# Designing a minibinder for DNA gyrase subunit A

A valine stands just after a run of four glycines on this face of DNA gyrase subunit A, a branched hydrophobic side chain beside a stretch of bare backbone. The target comes from the Terrabacteria group, and its sequence may represent a single domain. All structures and binding effects described here are computed estimates that no experiment has checked.

Target sequence: MEVGTMAVMALVISENGFGKLVSIDEFREQKRGGGGVTGFKVTEDTGNVAVVVRVETGKSERVLVYTAQGRAILTPVDDISVRSRSAGGVKLINLAEGDKVVSAAF

Starting minibinder, 93 residues: GYSKKSDVYALMLDLGKDGFLIALLNLVQEDEDDEEPEGYIAIFKNNKPIVKKKASKKEVEEFMEIFDELEEGGDEDEIFEKALKFIEKILNQ

Structure prediction before any mutation:
Amino acid sequence: MEVGTMAVMALVISENGFGKLVSIDEFREQKRGGGGVTGFKVTEDTGNVAVVVRVETGKSERVLVYTAQGRAILTPVDDISVRSRSAGGVKLINLAEGDKVVSAAF
Amino acid sequence: GYSKKSDVYALMLDLGKDGFLIALLNLVQEDEDDEEPEGYIAIFKNNKPIVKKKASKKEVEEFMEIFDELEEGGDEDEIFEKALKFIEKILNQ
């Protein structure tokens, strides 16, 4: 079993704390001086999307997900489920009543 | 997730050494009065938000035109320039 395959993904998190990694085809080696463009669509049934960030898997990176009420969880990128663009996300953080995800950071 | 659905369309632009831009169009459909979804645009540079706003109807149309051209396999250089100009217009409001 191979370990640590690196890939560029989009981390998509809804306001209700559900998230997923989505594979994206983007500027891997397509245009070294810039100028590449890629697009993707995500349908999310778990609430409005709060965050989309570009991440790299297989690098032991962690993402800090935080909420309007000041909660934070530090989640390894590699622990987040890779799912299709149309699949719903999985719960990443339990939110207190009235709370919502507002941001993510490295 | 409660009754609301969200379709998110993302354009990601490679700026080379300057990083990358992400433009999101979030189409949100309310339960009771929704024959047309509300559009919201967010612009991120290097994963940091720099704009969040409600999109006008024309802005939704422009975003979707660019997105559709990309999905149809249009000329990437042309599409990059259209997307960058779109983003610049939003940033200059």

The binder's first strand pairs with the target backbone between G35 and E44, with further contacts from its second strand, a loop and both helices. Each design is compared with the template, meaning the best design so far. Swaps are always in the binder, and target residues are marked as such.

## L11R and L70M

Problem: What happens when L11R puts a charge in the first strand and L70M puts a more flexible side chain in the first helix?

Solution: The design comes out far behind in the prediction and is dropped. In the template, L11 grazes target T38 and G39, while L70 rests against target V37 and T38. The variant cannot be placed reliably. Arginine may suit this uncharged patch poorly, but its effect is not isolated.

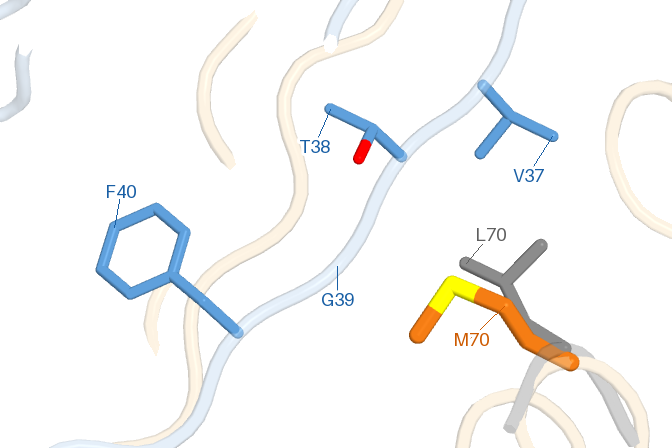
L70M, laid onto the earlier design's pose near target V37, T38, G39 and F40, with the old side chain gray, the new one orange and target residues blue. In every panel, a dashed line is a polar contact in that particular model; a bond that most other predictions lack is treated as absent in the text.

## V8L, A10L and F20R

Problem: How does the binder fare with V8L and A10L in its first strand and F20R in its second?

Solution: These swaps are expected to reduce affinity sharply, so the template stands. V8 and A10 form backbone hydrogen bonds with target V42 and F40, respectively, and F20 lies against target F27 and R54. No dependable complex emerges afterward. The leucines might crowd the paired strands, or the arginine might repel target R54.

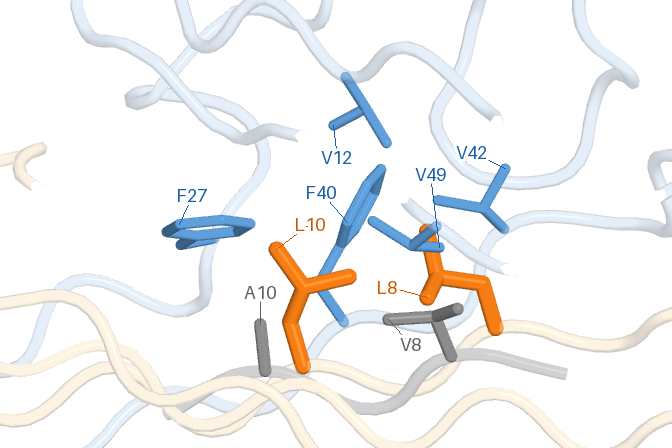
V8L and A10L with target V12, F27, F40, V42 and V49.

## S6F, D14N and L70F

Problem: What follows from S6F and D14N in the first strand, together with L70F in the first helix?

Solution: The combination is predicted to be harmless but no improvement, and is not kept. F6 retains the backbone bond to target E44 and adds packing against target E44, G47 and N48. N14 keeps the bond to target G36 but loses that to G35. Position 70 shifts from target V37 and T38 to T38 and G39. Gains and losses may cancel.

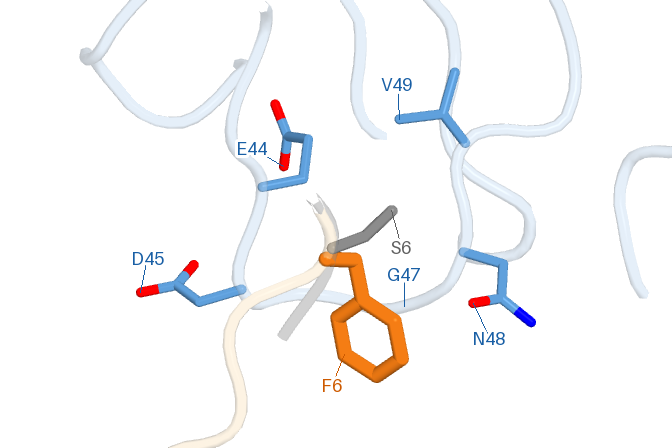
S6F with target E44, D45, G47, N48 and V49.

## Y2F, K5R and F20Y

Problem: What do Y2F in the opening loop, K5R in the first strand and F20Y in the second do together?

Solution: They are predicted to be very harmful and are discarded. Y2 only brushes target N16, as K5 does target E44 and D45, whereas F20 sits against target F27 and R54. The variant has no trustworthy placement. An added hydroxyl at position 20 may be hard to accommodate, though any of the swaps could contribute.

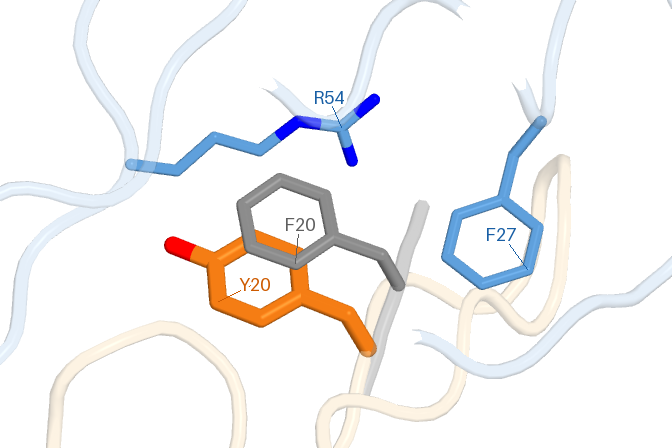
F20Y with target F27 and R54.

## D77H

Problem: How does D77H, which removes a negative charge from the second helix, affect the design?

Solution: It comes out about level in the prediction, leaving the template unchanged. The salt bridge from D77 to target K31 gives way to glancing contact with target E29 and G35. Meanwhile, binder N26 and E76 gain hydrogen bonds to the backbone of target V49 and V37, respectively. Either these compensate, or the salt bridge may contribute little.

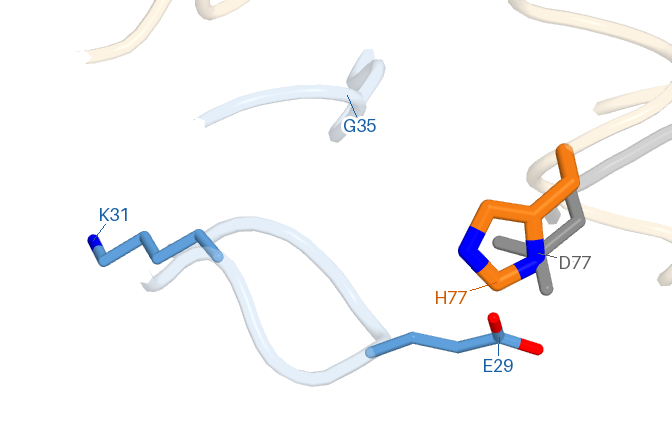
D77H with target E29, K31 and G35.

## Y2F, D31S and K52R

Problem: What comes of combining the loop swaps Y2F and D31S with K52R in the fourth strand?

Solution: This design comes out ahead in the prediction and becomes the template. Position 2 loses its faint contact with target N16, and position 31 has no lasting contact either way. K52 skims target A50 and V102, R52 only A50. These contacts do not explain the gain.

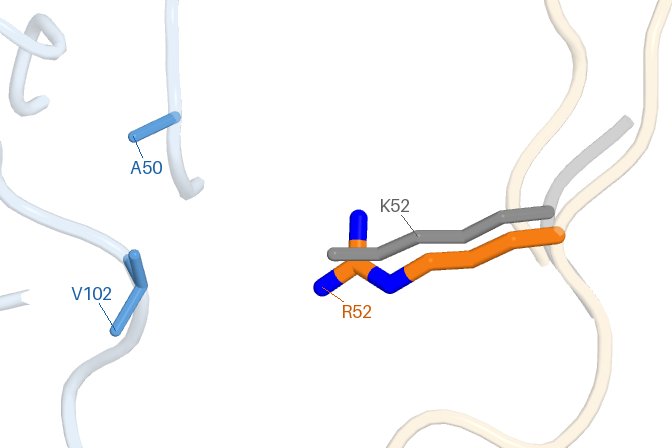
K52R with target A50 and V102.

## I79K and F80M

Problem: How does the second helix respond to I79K and F80M?

Solution: The pair is expected to reduce affinity greatly and is set aside. I79 leans on target V37, and F80 covers target G35, G36 and V37. The variant finds no convincing position. Lysine is probably a poor partner for valine, and methionine lacks a flat ring to lay over glycine backbone.

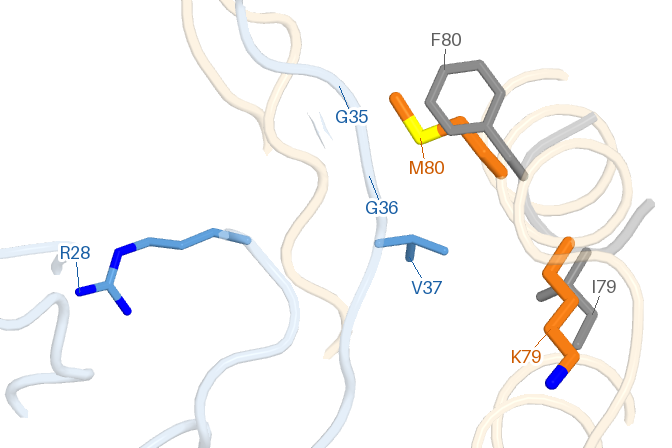
I79K and F80M with target R28, G35, G36 and V37.

## F67P and L70I

Problem: What is the effect of F67P and L70I, both in the first helix?

Solution: The prediction puts this design far behind, and the template remains. F67 lies across target G39, F40 and K41, next to L70 on target V37 and T38. The new contacts are uncertain. Proline removes the aromatic surface and cannot donate a helical hydrogen bond, making it the likelier cause, although the swaps are not separated.

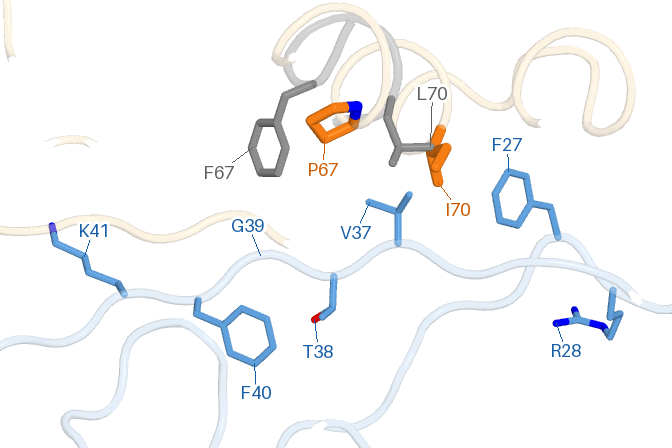
F67P and L70I with target residues including V37, T38, G39, F40 and K41.

## D18K, G39A and K53R

Problem: What happens with D18K, G39A and K53R, in the binder's second, third and fourth strands?

Solution: Together they are predicted to be severely harmful, and the design is dropped. None of the original residues holds a steady contact with the target, and the variant cannot be docked with confidence. Direct contacts offer no explanation; the charge reversal or the lost glycine might disturb the binder's own fold.

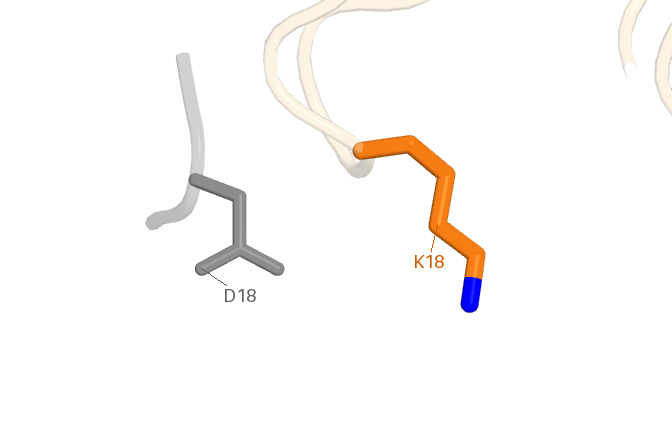
D18K, laid onto the earlier design's pose, with no target residue close enough to draw.

## L24S and S56T

Problem: How does the design fare with L24S in the second strand and S56T in a loop?

Solution: The swaps are expected to enhance affinity, and both enter the template. S24 gives up the leucine's contact with target V52, while position 56 stays off the interface. Elsewhere, binder I22 and F44 gain packing against target V53, and binder N47 against target F106. A smaller residue at 24 may let the sheet settle closer, though S56T could share the credit.

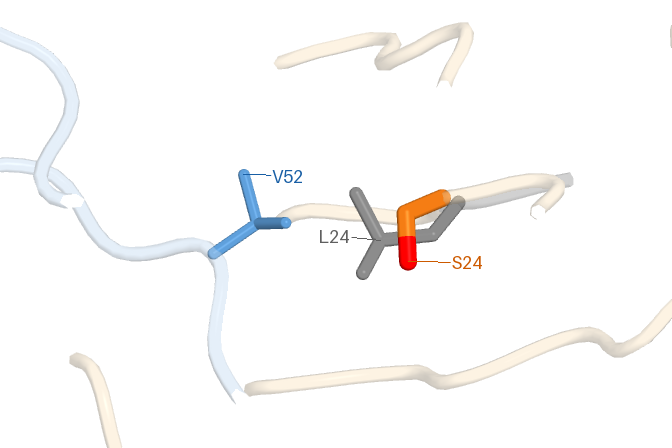
L24S with target V52.

## S6R

Problem: What does S6R, a long, charged side chain early in the first strand, do?

Solution: It comes out behind in the prediction and is not adopted. R6 preserves the backbone bond to target E44, touches target G47 and hydrogen-bonds to target N48. Binder D7 also gains a salt bridge with target K41, but binder V28 loses its packing against target N48. That loss, or the cost of immobilizing arginine, may outweigh the additions.

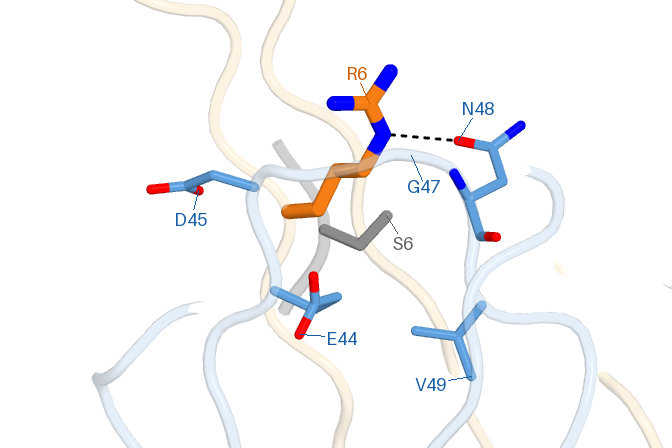
S6R with target E44, D45, G47, N48 and V49.

## I22W

Problem: What results when I22W places a large ring system in the second strand?

Solution: The swap is predicted to be very harmful, so isoleucine stays. I22 meets target V53 and R54; tryptophan also reaches target A10, I24, F40 and V52. Binder N26 gains a hydrogen bond to target N48, but binder M12 parts from target R54, and binder R52 loses its bonds to the backbone of target A50 and V102. The bulky ring may win its contacts by displacing other parts of the interface.

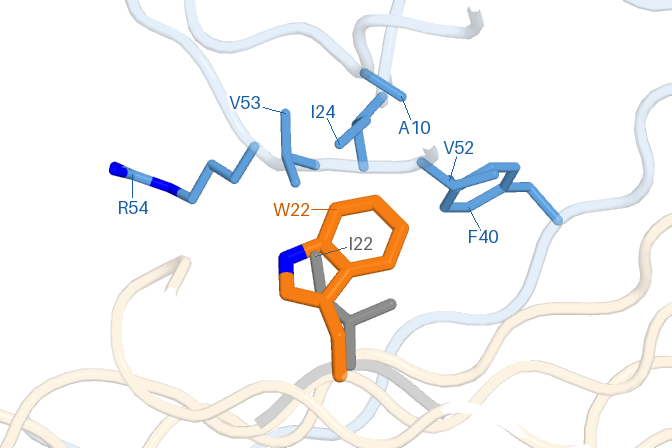
I22W with target A10, I24, F40, V52, V53 and R54.

## L70S

Problem: How does L70S, a small polar residue in the first helix, change the picture?

Solution: It is expected to reduce affinity substantially, and the template keeps leucine. L70 nestles against target V37 and T38, whereas serine scarcely reaches target G39. Since phenylalanine is tolerated here in an earlier combination, the position seems to need hydrophobic bulk more than one exact shape.

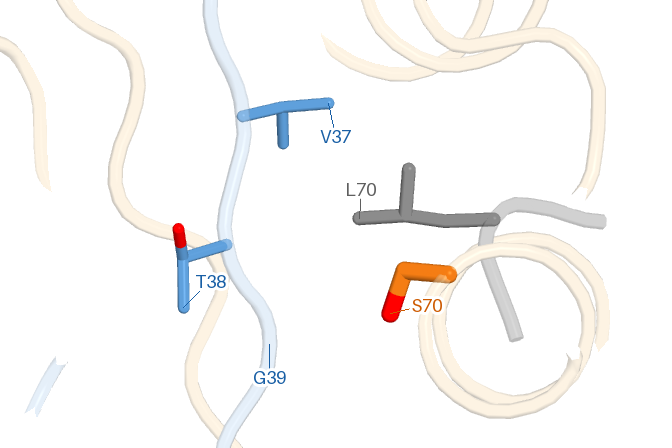
L70S with target V37, T38 and G39.

## M12Y, E76D and I79V

Problem: What follows from M12Y in the first strand, with E76D and I79V in the second helix?

Solution: The design falls far behind in the prediction and is discarded. M12 contacts target I24, F27, T38 and R54 and forms a backbone bond with T38. Tyrosine retains only target I24 and F27. Shortening positions 76 and 79 removes, respectively, light contact and firmer packing with target V37. Lost strand pairing and an uncovered valine may both matter.

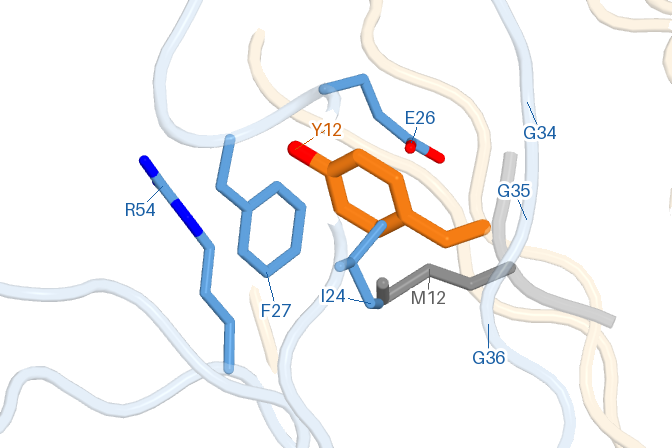
M12Y with target residues including I24, F27, G35, G36 and R54.

## I79L

Problem: What does I79L, which moves a side-chain branch in the second helix, do alone?

Solution: It is predicted to be strongly harmful and is not kept. Isoleucine fits against target V37, but leucine only grazes it, and binder R52 loses its bond to the backbone of target V102. The two side chains have the same size and similar hydrophobicity, so shape appears to be decisive.

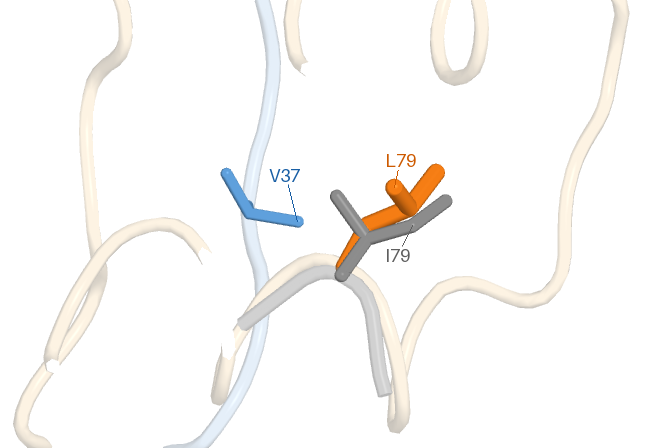
I79L with target V37.

## Y9M and L11I

Problem: How does the first strand take Y9M and L11I?

Solution: The pair is expected to reduce affinity steeply, so the template holds. Y9 lies along target K41 and hydrogen-bonds to it, while L11 lightly touches target T38 and G39. The variant yields no reliable arrangement. Losing the tyrosine's ring and hydroxyl is a plausible cause, but both designs that alter L11 fare badly, so that position may matter too.

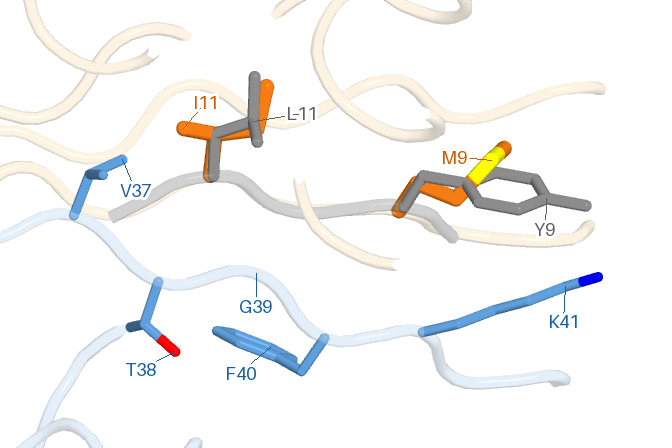
Y9M and L11I with target V37, T38, G39, F40 and K41.

## M12F, D14E and F67L

Problem: What happens when M12F and D14E in the first strand join F67L in the first helix?

Solution: This design trails far behind in the prediction and is set aside. F12 keeps the backbone bond to target T38 but no longer packs against it. E14 keeps the bond to target G36, losing the bond to target G35 and packing with target F27 and G36. L67 reaches target G39 but not F40. A new bond from binder S6 to the backbone of target G47 apparently cannot offset these losses.

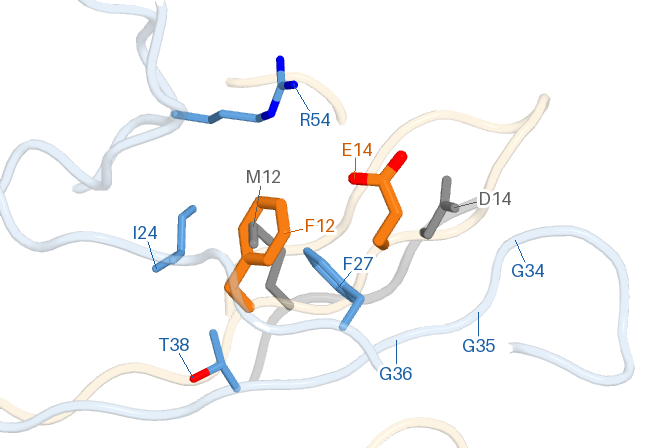
M12F and D14E with target I24, F27, G34, G35, G36, T38 and R54.

## K53R

Problem: What is the effect of K53R by itself, in the fourth strand?

Solution: The swap is predicted to be helpful and joins the template. Neither lysine nor arginine engages the target steadily. However, binder K5 now meets target T43, binder S6 bonds to the backbone of target G47, and binder N26 bonds to target N48. The benefit seems indirect, and it suggests that D18K or G39A lies behind the earlier setback involving K53R.

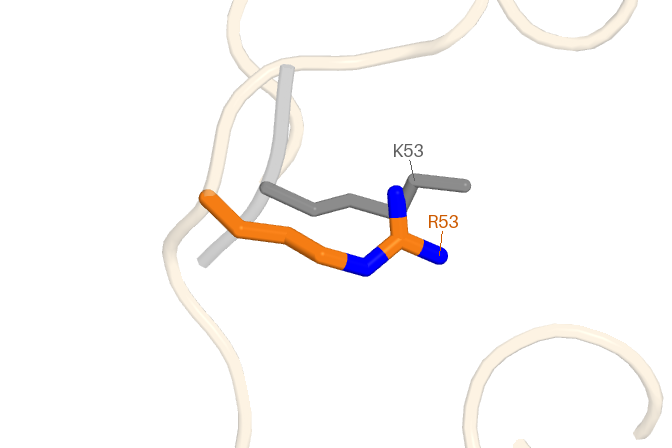
K53R, with no target residue close enough to draw.

## Q29R and D68E

Problem: How does the design fare with Q29R in the second strand and D68E in the first helix?

Solution: It comes out ahead in the prediction, and both swaps are carried forward. Neither position has a persistent target contact before or after, so the contacts leave the gain unexplained. Glutamate generally suits helices better than aspartate, but neither swap is tested alone.

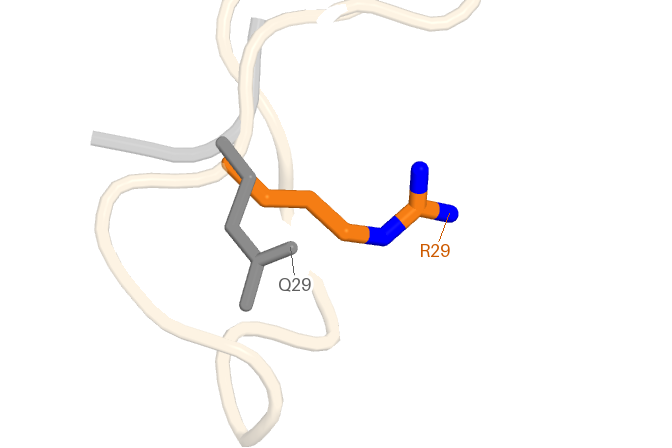
Q29R, with no target residue close enough to draw.

## The resulting binder

The best design overall carries Y2F, L24S, Q29R, D31S, K52R, K53R, S56T and D68E. It comes out far ahead of the start in the prediction, and its interface is modelled with confidence.

Final sequence: GFSKKSDVYALMLDLGKDGFLIASLNLVRESEDDEEPEGYIAIFKNNKPIVRRKATKKEVEEFMEIFEELEEGGDEDEIFEKALKFIEKILNQ

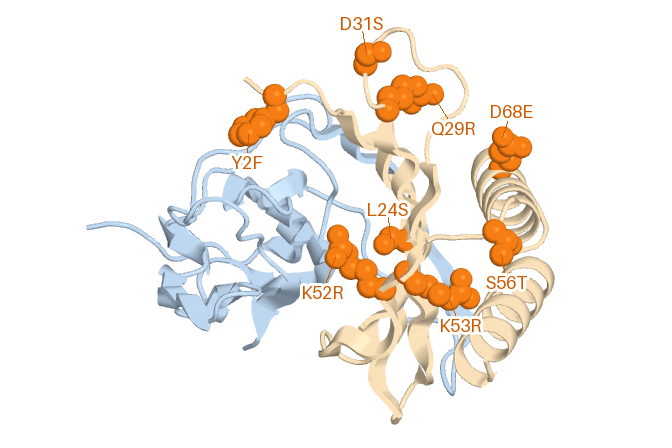
The whole final complex, with the target pale blue, the binder pale orange and side chains that differ from the start as orange spheres.

## What this target wants from a binder

The predictions favor a strand that pairs with the target backbone from G35 to E44 through binder S6, V8, A10, M12 and D14. Along it, they favor compact residues at 8 and 10, tyrosine at 9 beside target K41, and flexible methionine at 12 among target I24, F27, F40 and R54. These preferences are tentative because they come from combined swaps.

They also favor hydrophobic cover over target V37 and the nearby glycines. The clearest evidence is for isoleucine at 79 and a sizeable nonpolar residue at 70, flanked by the rings of binder F67 and F80. On the second strand, the favored arrangement has F20 against target F27 and R54, I22 against target V53 and R54, and possibly a small residue at 24. In the final model, binder F2 also rests on target N16, F18 and T46, and binder R52 forms a salt bridge with target E15.

The predictions disfavor arginine at 6, tryptophan at 22, serine at 70 and leucine at 79, and, less certainly, new charges in the packed interface or proline in the first helix. They favor preserving the central contacts while varying the positions around them, where even a swap with no direct contact can enhance predicted affinity.